# Nanobody mutations at a helix-and-loop site on phosphoglycolate phosphatase

This site on phosphoglycolate phosphatase from Granulosicoccus mixes nonpolar side chains with charged groups and exposed loop backbone. A binder has to cover the greasy parts while compensating the polar groups for the water they give up. The binder here is a nanobody (VHH) of 120 residues. Nothing is measured in a lab: the structures and the effect of each mutation are all computed.

Target sequence: MELVAIDLDGTLVDSVKDLHQAVNTMQAALSRHISDEDDVRHWVGNGIERLVHRALTGDMLQNADAVLFEHAMVIFRQAYANVNGHYSSLYPGVRQGLEWMASLGVPMVMVTNKASAFSRPLLKHLAIDKYFAHQIGGDDVTAKKPSAEPLLLAASLCSATPQRSLLIGDSIADFQAARAAGFACIGVSYGYNHGRAVRSLDSNLAPDAVIDSFLELPAQFARLQRGWV

Starting nanobody: EVQLVESGGGLVQAGGSLRLSCAASGFPLSNSLSYWYRQAPGKEREWVAAISPNGKTHYADSVKGRFTISRDNSKNTVYLQMNSLKPEDTAVYYCNVEIVSSRRVVGEYWGQGTQVTVSS

Modelled complex:
Amino acid sequence: MELVAIDLDGTLVDSVKDLHQAVNTMQAALSRHISDEDDVRHWVGNGIERLVHRALTGDMLQNADAVLFEHAMVIFRQAYANVNGHYSSLYPGVRQGLEWMASLGVPMVMVTNKASAFSRPLLKHLAIDKYFAHQIGGDDVTAKKPSAEPLLLAASLCSATPQRSLLIGDSIADFQAARAAGFACIGVSYGYNHGRAVRSLDSNLAPDAVIDSFLELPAQFARLQRGWV
Amino acid sequence: EVQLVESGGGLVQAGGSLRLSCAASGFPLSNSLSYWYRQAPGKEREWVAAISPNGKTHYADSVKGRFTISRDNSKNTVYLQMNSLKPEDTAVYYCNVEIVSSRRVVGEYWGQGTQVTVSS
């Protein structure tokens, strides 16, 4: 194992409550109906711009009117900056899994589609920034996940071979990025995958394995090393 | 009112066994993720065993096959059965609990620790 790349929202951190509050501050400021937390949970995972489009249109794929979107983005960024970290917490067992991986001396890189202005303070607030050799936000790359670019950048920064590197993530965007980069991939069952259970994904979209807790990582690392010849 | 009280530590010869107990009060362990940590002199604290609310167990490689974590919900107590003890298992052992609600950690508690000393 030469590198572990790890997603943030829905993998390390349950961040939906902060995002929900920021979305509804934005909606209220625009004299629009507030969004349910379950809707925001469905929308999360493809970056802040995509989240705002989804909140404005109610559709996973449609873009909002450009003038409305630019206005909404200004409001959302301020609202989220004010609440970021306030109601966020680690998933159970995540800290222990990070401690265990750190004990192996394998470099870890946080790779998120979230902008660095929000991801860096969140990691620091939760006191897990110390585990990561590098942090790659959505604004540090030309193309976000599902592109291979963020993972190949992580591998380059750590002088790691993609074929001996691992991505841990929670969504199809993560799994596609890992496949495109030649990384092994573990999915968590508990995160944000747009309403689709990770274990039920078709084989072309699925990770190599699914875990319910970071406490399962020692067993998965042993399995991966046995498969690497 | 939340308390974790460890017991069962002591001095034992290499190859021997000890059973540690962590009695919890003020909350049910059945809704919690429970851990045994250890800290040897001059080293960082490390977890060695965990038991989840559904009873699934996890172990660090250094103790796998020798240590067994278990929980008795009726006594609200977590145990660590330590067999085939080695001098390198010498440490202060701590009980640690993460209380889980709605898939997130909402509380964390530590015991005061119990000394385990394994002589050669």

Numbering runs sequentially along each chain and follows no antibody scheme. Each design is compared with the parent sequence, meaning the best one up to that point.

In the starting model, the binder's Tyr35 (CDR1), Tyr37 and Trp47 (framework) and Glu98 (CDR3) all hydrogen-bond to Gln96, on a target helix. Other binder side chains rest against target Pro92 and Leu215.

## R103N

This design models R103N, which appears to enhance predicted binding greatly. In CDR3, Arg103 holds its positive charge close to that of target Arg41. The shorter, neutral Asn103 only brushes target Tyr91, Pro92 and Tyr190, so the gain probably owes more to relief of repulsion than to new contacts. It comes even though binder His58 loses a hydrogen bond to the backbone of target Leu215. R103N joins the parent sequence.

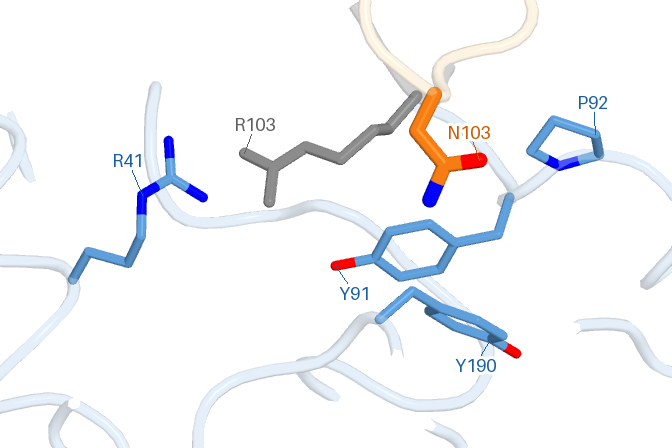
R103N, with the old side chain in gray, the new one in orange, and target Arg41, Tyr91, Pro92 and Tyr190 in blue. These views use one predicted model apiece and draw its polar contacts as dashes; the description keeps to bonds found in a majority of the models.

## K56S+N96D+N103G

Think of K56S+N96D+N103G as a large downgrade to predicted binding. In the parent, Lys56 of CDR2 forms a salt bridge with target Glu216, while in CDR3 Asn96 grazes target Gln96 and Asn103 makes its light contacts. The variant cannot be placed reliably on the target. A lost charge pair, a new carboxylate at the interface and a floppier loop could each contribute, and none is tested alone. The parent stays.

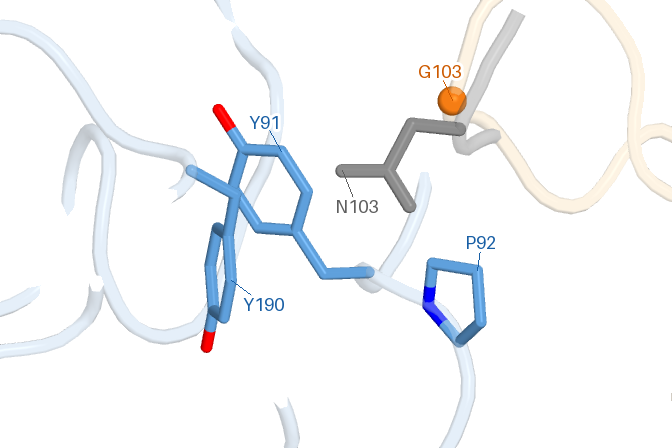
N103G beside target Tyr91, Pro92 and Tyr190.

## R104L

Should the binder carry R104L, its affinity is predicted to fall sharply. Arg104 in CDR3 forms a salt bridge with target Asp14 and hydrogen-bonds to target Ser89 and the Tyr87 backbone. Leucine lies against target Asp14 and Lys17, as arginine does, but its side chain can make none of those polar bonds. Packing alone seems insufficient here, and Arg104 is kept.

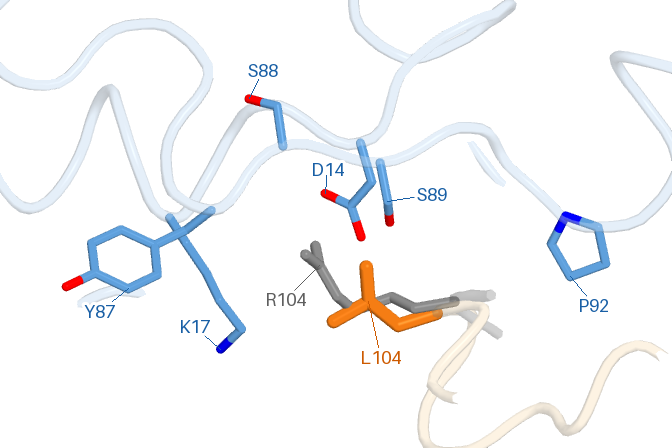
R104L among target Asp14, Lys17, Tyr87 and Ser89.

## S52E+N54D+H58F

If S52E+N54D+H58F is made, binding is expected to be better. All three positions lie in CDR2. His58 rests on target Leu215, whereas Phe58 covers both Leu215 and Glu216. Glu52 just reaches target Ser213 and Leu215, where Ser52 has no consistent contact, and position 54 finds no lasting partner in either form.

The larger, less polar ring is a plausible source of the gain, but its effect cannot be separated from that of the two new acids. All three mutations are carried forward.

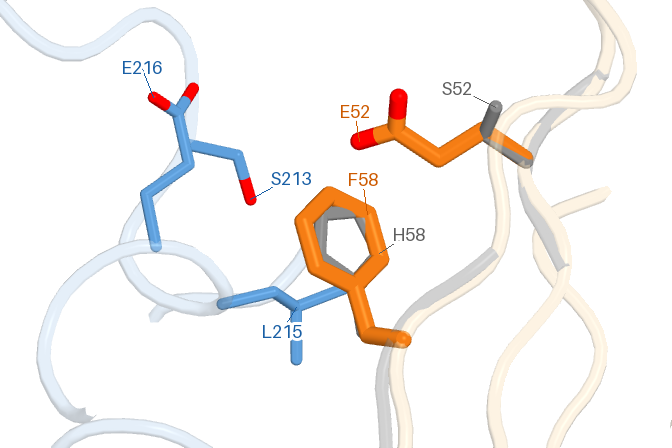
H58F and S52E near target Ser213, Leu215 and Glu216.

## Y35R

After Y35R, the nanobody is predicted to bind far more loosely. Tyr35 in CDR1 does two jobs, hydrogen-bonding to target Gln96 and lying against both Gln96 and Leu215. With arginine there, no dependable complex emerges. Arginine can donate hydrogen bonds, but a flexible, charged chain is probably a poor substitute for a rigid ring next to a leucine. Tyr35 stays.

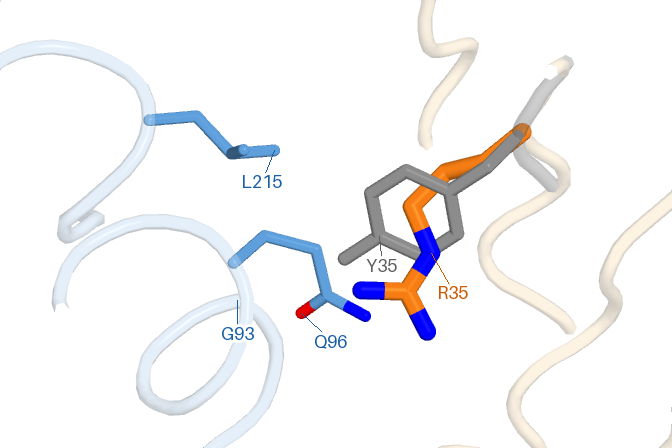
Y35R laid onto the parent's pose, with target Gly93, Gln96 and Leu215.

## L33V

The mutation modeled here is L33V, and it appears to enhance binding. Leu33 in CDR1 sits against target Pro92 and Leu215, which the smaller Val33 only skims. Elsewhere, the backbone of binder Val105 gains a hydrogen bond to target Ser89. One reading is that trimming this side chain lets CDR3 settle better against the target loop, so that less local contact gives a better overall fit. L33V enters the parent sequence.

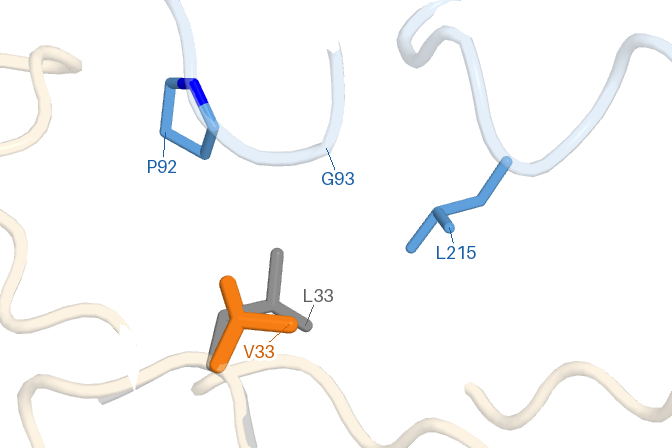
L33V next to target Pro92, Gly93 and Leu215.

## A50L+R104L+V105S

A50L+R104L+V105S amounts to a major downgrade in predicted binding. In the parent, Ala50 of CDR2 lightly touches target Leu215. Val105 of CDR3 rests on target Pro92, and its backbone hydrogen-bonds to target Ser89 and Leu90.

The variant's placement is too uncertain to read contacts from. Losing the polar bonds of Arg104 is a likely factor, given the earlier single mutation, though added bulk at 50 and a polar side chain at 105 may also matter. None of these mutations is kept.

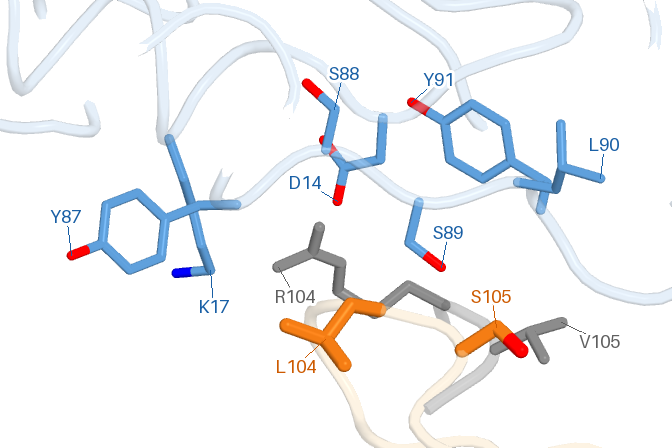
R104L and V105S laid onto the parent's pose, near target Asp14, Lys17, Tyr87, Ser89 and Leu90.

## E98D+V100I+V105P

Should CDR3 carry E98D+V100I+V105P, affinity is expected to drop steeply. The parent's Glu98 hydrogen-bonds to the backbone of target Gly93, while Val100 and Val105 both lean on target Pro92. The variant has no convincing bound arrangement, so any explanation rests on general chemistry. Aspartate has a shorter reach, isoleucine adds bulk, and proline removes the backbone NH from a residue that bonds through its backbone. The parent is unchanged.

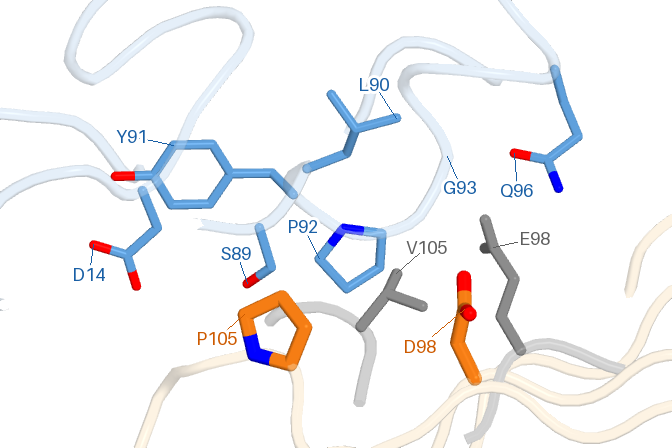
V105P and E98D with target Ser89, Leu90, Pro92, Gly93 and Gln96.

## F58Y+R104L+E108L

If F58Y+R104L+E108L is made, modeled binding is much poorer. Tyr58 keeps the contacts of Phe58 with target Leu215 and Glu216. In CDR3, Leu108 lies against target Arg95, where Glu108 only grazes Arg95 and Gln96. Leu104 touches target Asp14 and Tyr91, but gives up the salt bridge to Asp14 and the bond to the Tyr87 backbone.

Packing is also lost between binder Tyr37 and target Glu99, and between binder Trp47 and target Leu215. R104L probably contributes to the decline, although the other two mutations cannot be cleared. The design is set aside.

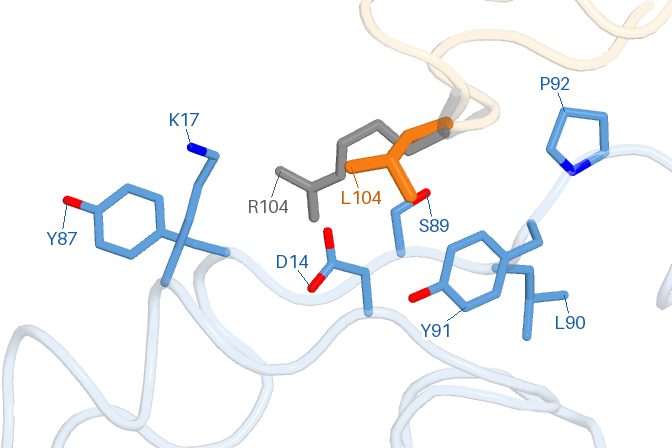
R104L near target Asp14, Lys17, Tyr87, Ser89 and Tyr91.

## E52D+E98P+V100I

After E52D+E98P+V100I, the computed binding is far looser. In the parent, Glu52 is marginal to the interface, Glu98 bonds to the target Gly93 backbone and Val100 meets target Pro92. No trustworthy pose is found for the variant. Proline cannot supply glutamate's side-chain hydrogen bond and may distort CDR3. V100I is present in both this design and the E98D one, but its own effect remains unknown. The parent stands.

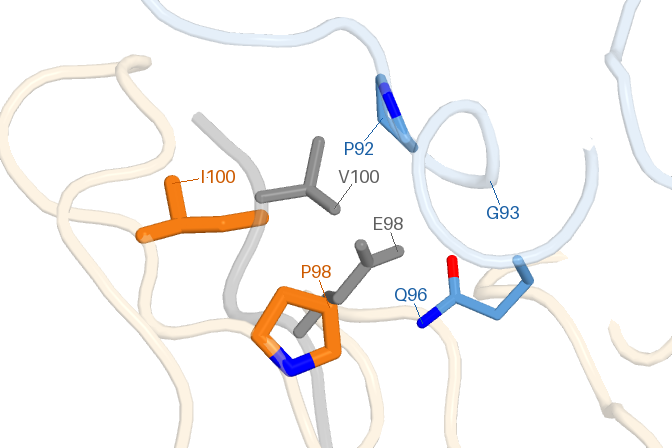
E98P and V100I laid onto the parent's pose, with target Pro92, Gly93 and Gln96.

## E98Q

Modeled on its own, E98Q appears to impair binding. Glutamine is about the size of glutamate but neutral, and its hydrogen bond goes to target Gln96 in place of the Gly93 backbone. This suggests that the carboxylate, a strong acceptor for a backbone NH, suits the position better than an amide does. Glu98 is retained.

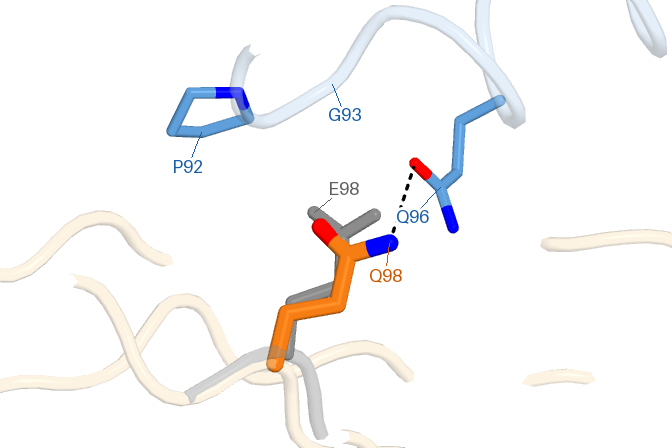
E98Q beside target Pro92, Gly93 and Gln96.

## F58M

Think of F58M as a severe downgrade to expected binding. Phe58 in CDR2 lies against target Leu215 and Glu216, and the methionine variant has no well-defined position on the target. Both side chains are nonpolar, so hydrophobicity alone seems not to be enough, and the flat, rigid shape of a ring may be what matters. The parent keeps Phe58.

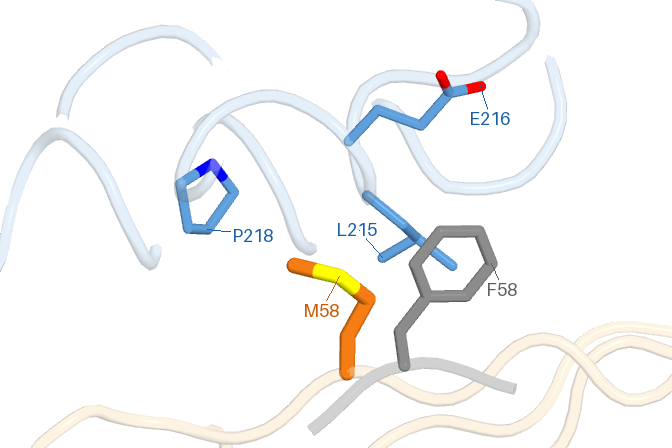
F58M near target Leu215, Glu216 and Pro218.

## F58S

Should the binder carry F58S, its predicted affinity falls a long way. Ser58 loses the ring's contact with target Glu216 and scarcely reaches Leu215. Binder Glu52 now rests on Leu215, but binder Trp47 loses its packing there, and both Tyr37 and Trp47 lose their hydrogen bonds to target Gln96. The ring at 58 may therefore help to seat the framework against the target. F58S is not adopted.

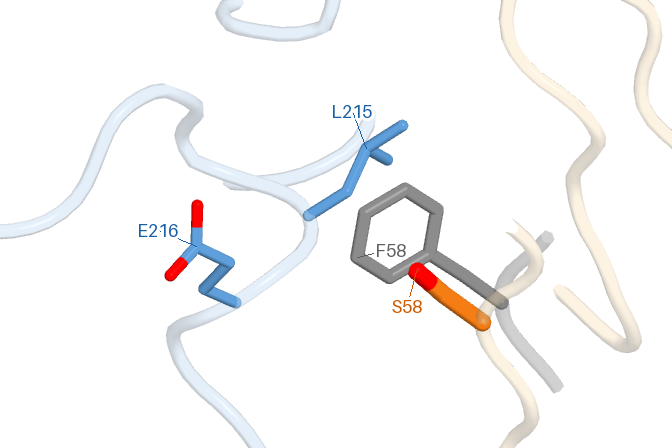
F58S beside target Leu215 and Glu216.

## R104L in the current parent sequence

If R104L is made alone in the parent that now carries L33V and the CDR2 mutations, binding is predicted to be poorer. Leu104 touches target Asp14 and Tyr91 but forfeits the Asp14 salt bridge and the hydrogen bond to the Tyr87 backbone. It also removes a positive charge near target Lys17, which apparently does not make up for those losses. The penalty is clear, though smaller than in the earlier parent, and Arg104 stays.

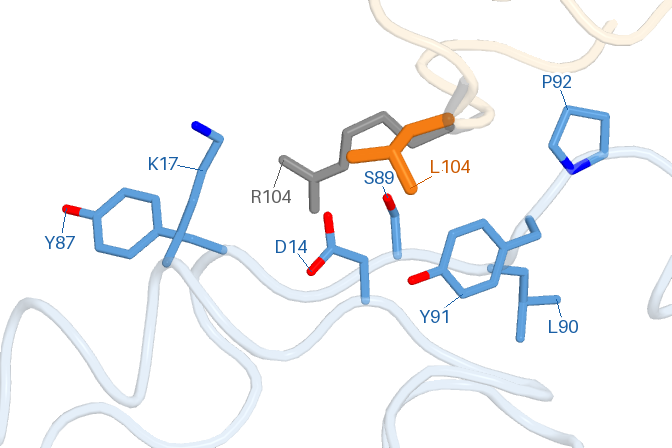
R104L with target Asp14, Lys17, Tyr87, Ser89 and Tyr91.

## L33V+S52E+N54D+H58F+R103N

The best design overall carries these five mutations. It is predicted to bind far better than the starting nanobody, and its interface is modeled with confidence.

Final sequence: EVQLVESGGGLVQAGGSLRLSCAASGFPLSNSVSYWYRQAPGKEREWVAAIEPDGKTFYADSVKGRFTISRDNSKNTVYLQMNSLKPEDTAVYYCNVEIVSSNRVVGEYWGQGTQVTVSS

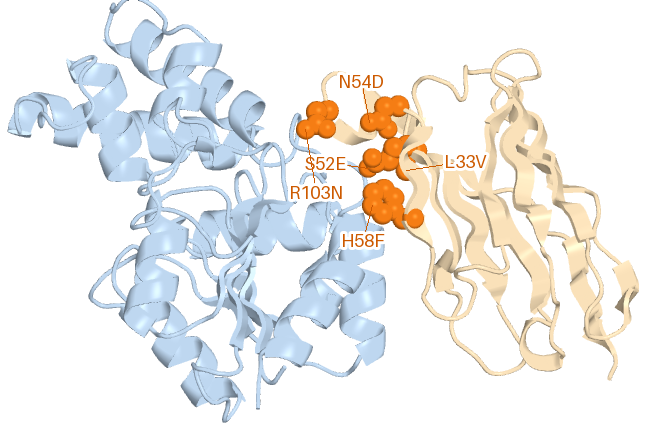
The whole final complex, with the target in pale blue, the binder in pale orange and the mutated side chains as orange spheres.

## What the predictions favor

The predictions favor aromatic binder residues over the target's helices. Tyr35, Tyr37 and Trp47 hydrogen-bond to target Gln96, Tyr37 also bonds to Glu99, and Tyr35, Trp47 and Phe58 gather around target Leu215. A ring at 58 fares much better than methionine or serine, and the smaller valine is preferred to leucine at 33.

Along the target's loops, the models favor well-matched polar groups from CDR3: glutamate at 98 for the Gly93 backbone, and arginine at 104 for Asp14 and the Tyr87 backbone. Binder Val100 and Val105 cover target Pro92, and the Val105 backbone bonds to target Ser89 and Leu90, although neither valine is tested alone.

The predictions argue against arginine at binder positions 35 and 103, leucine at 104 and glutamine at 98. Prolines at 98 and 105 are also suspect, but appear only in combinations. Charge is best judged by its partners: the arginine at 103, which faces only a like charge, is better replaced by asparagine, while its neighbor at 104 has a salt bridge and is worth keeping.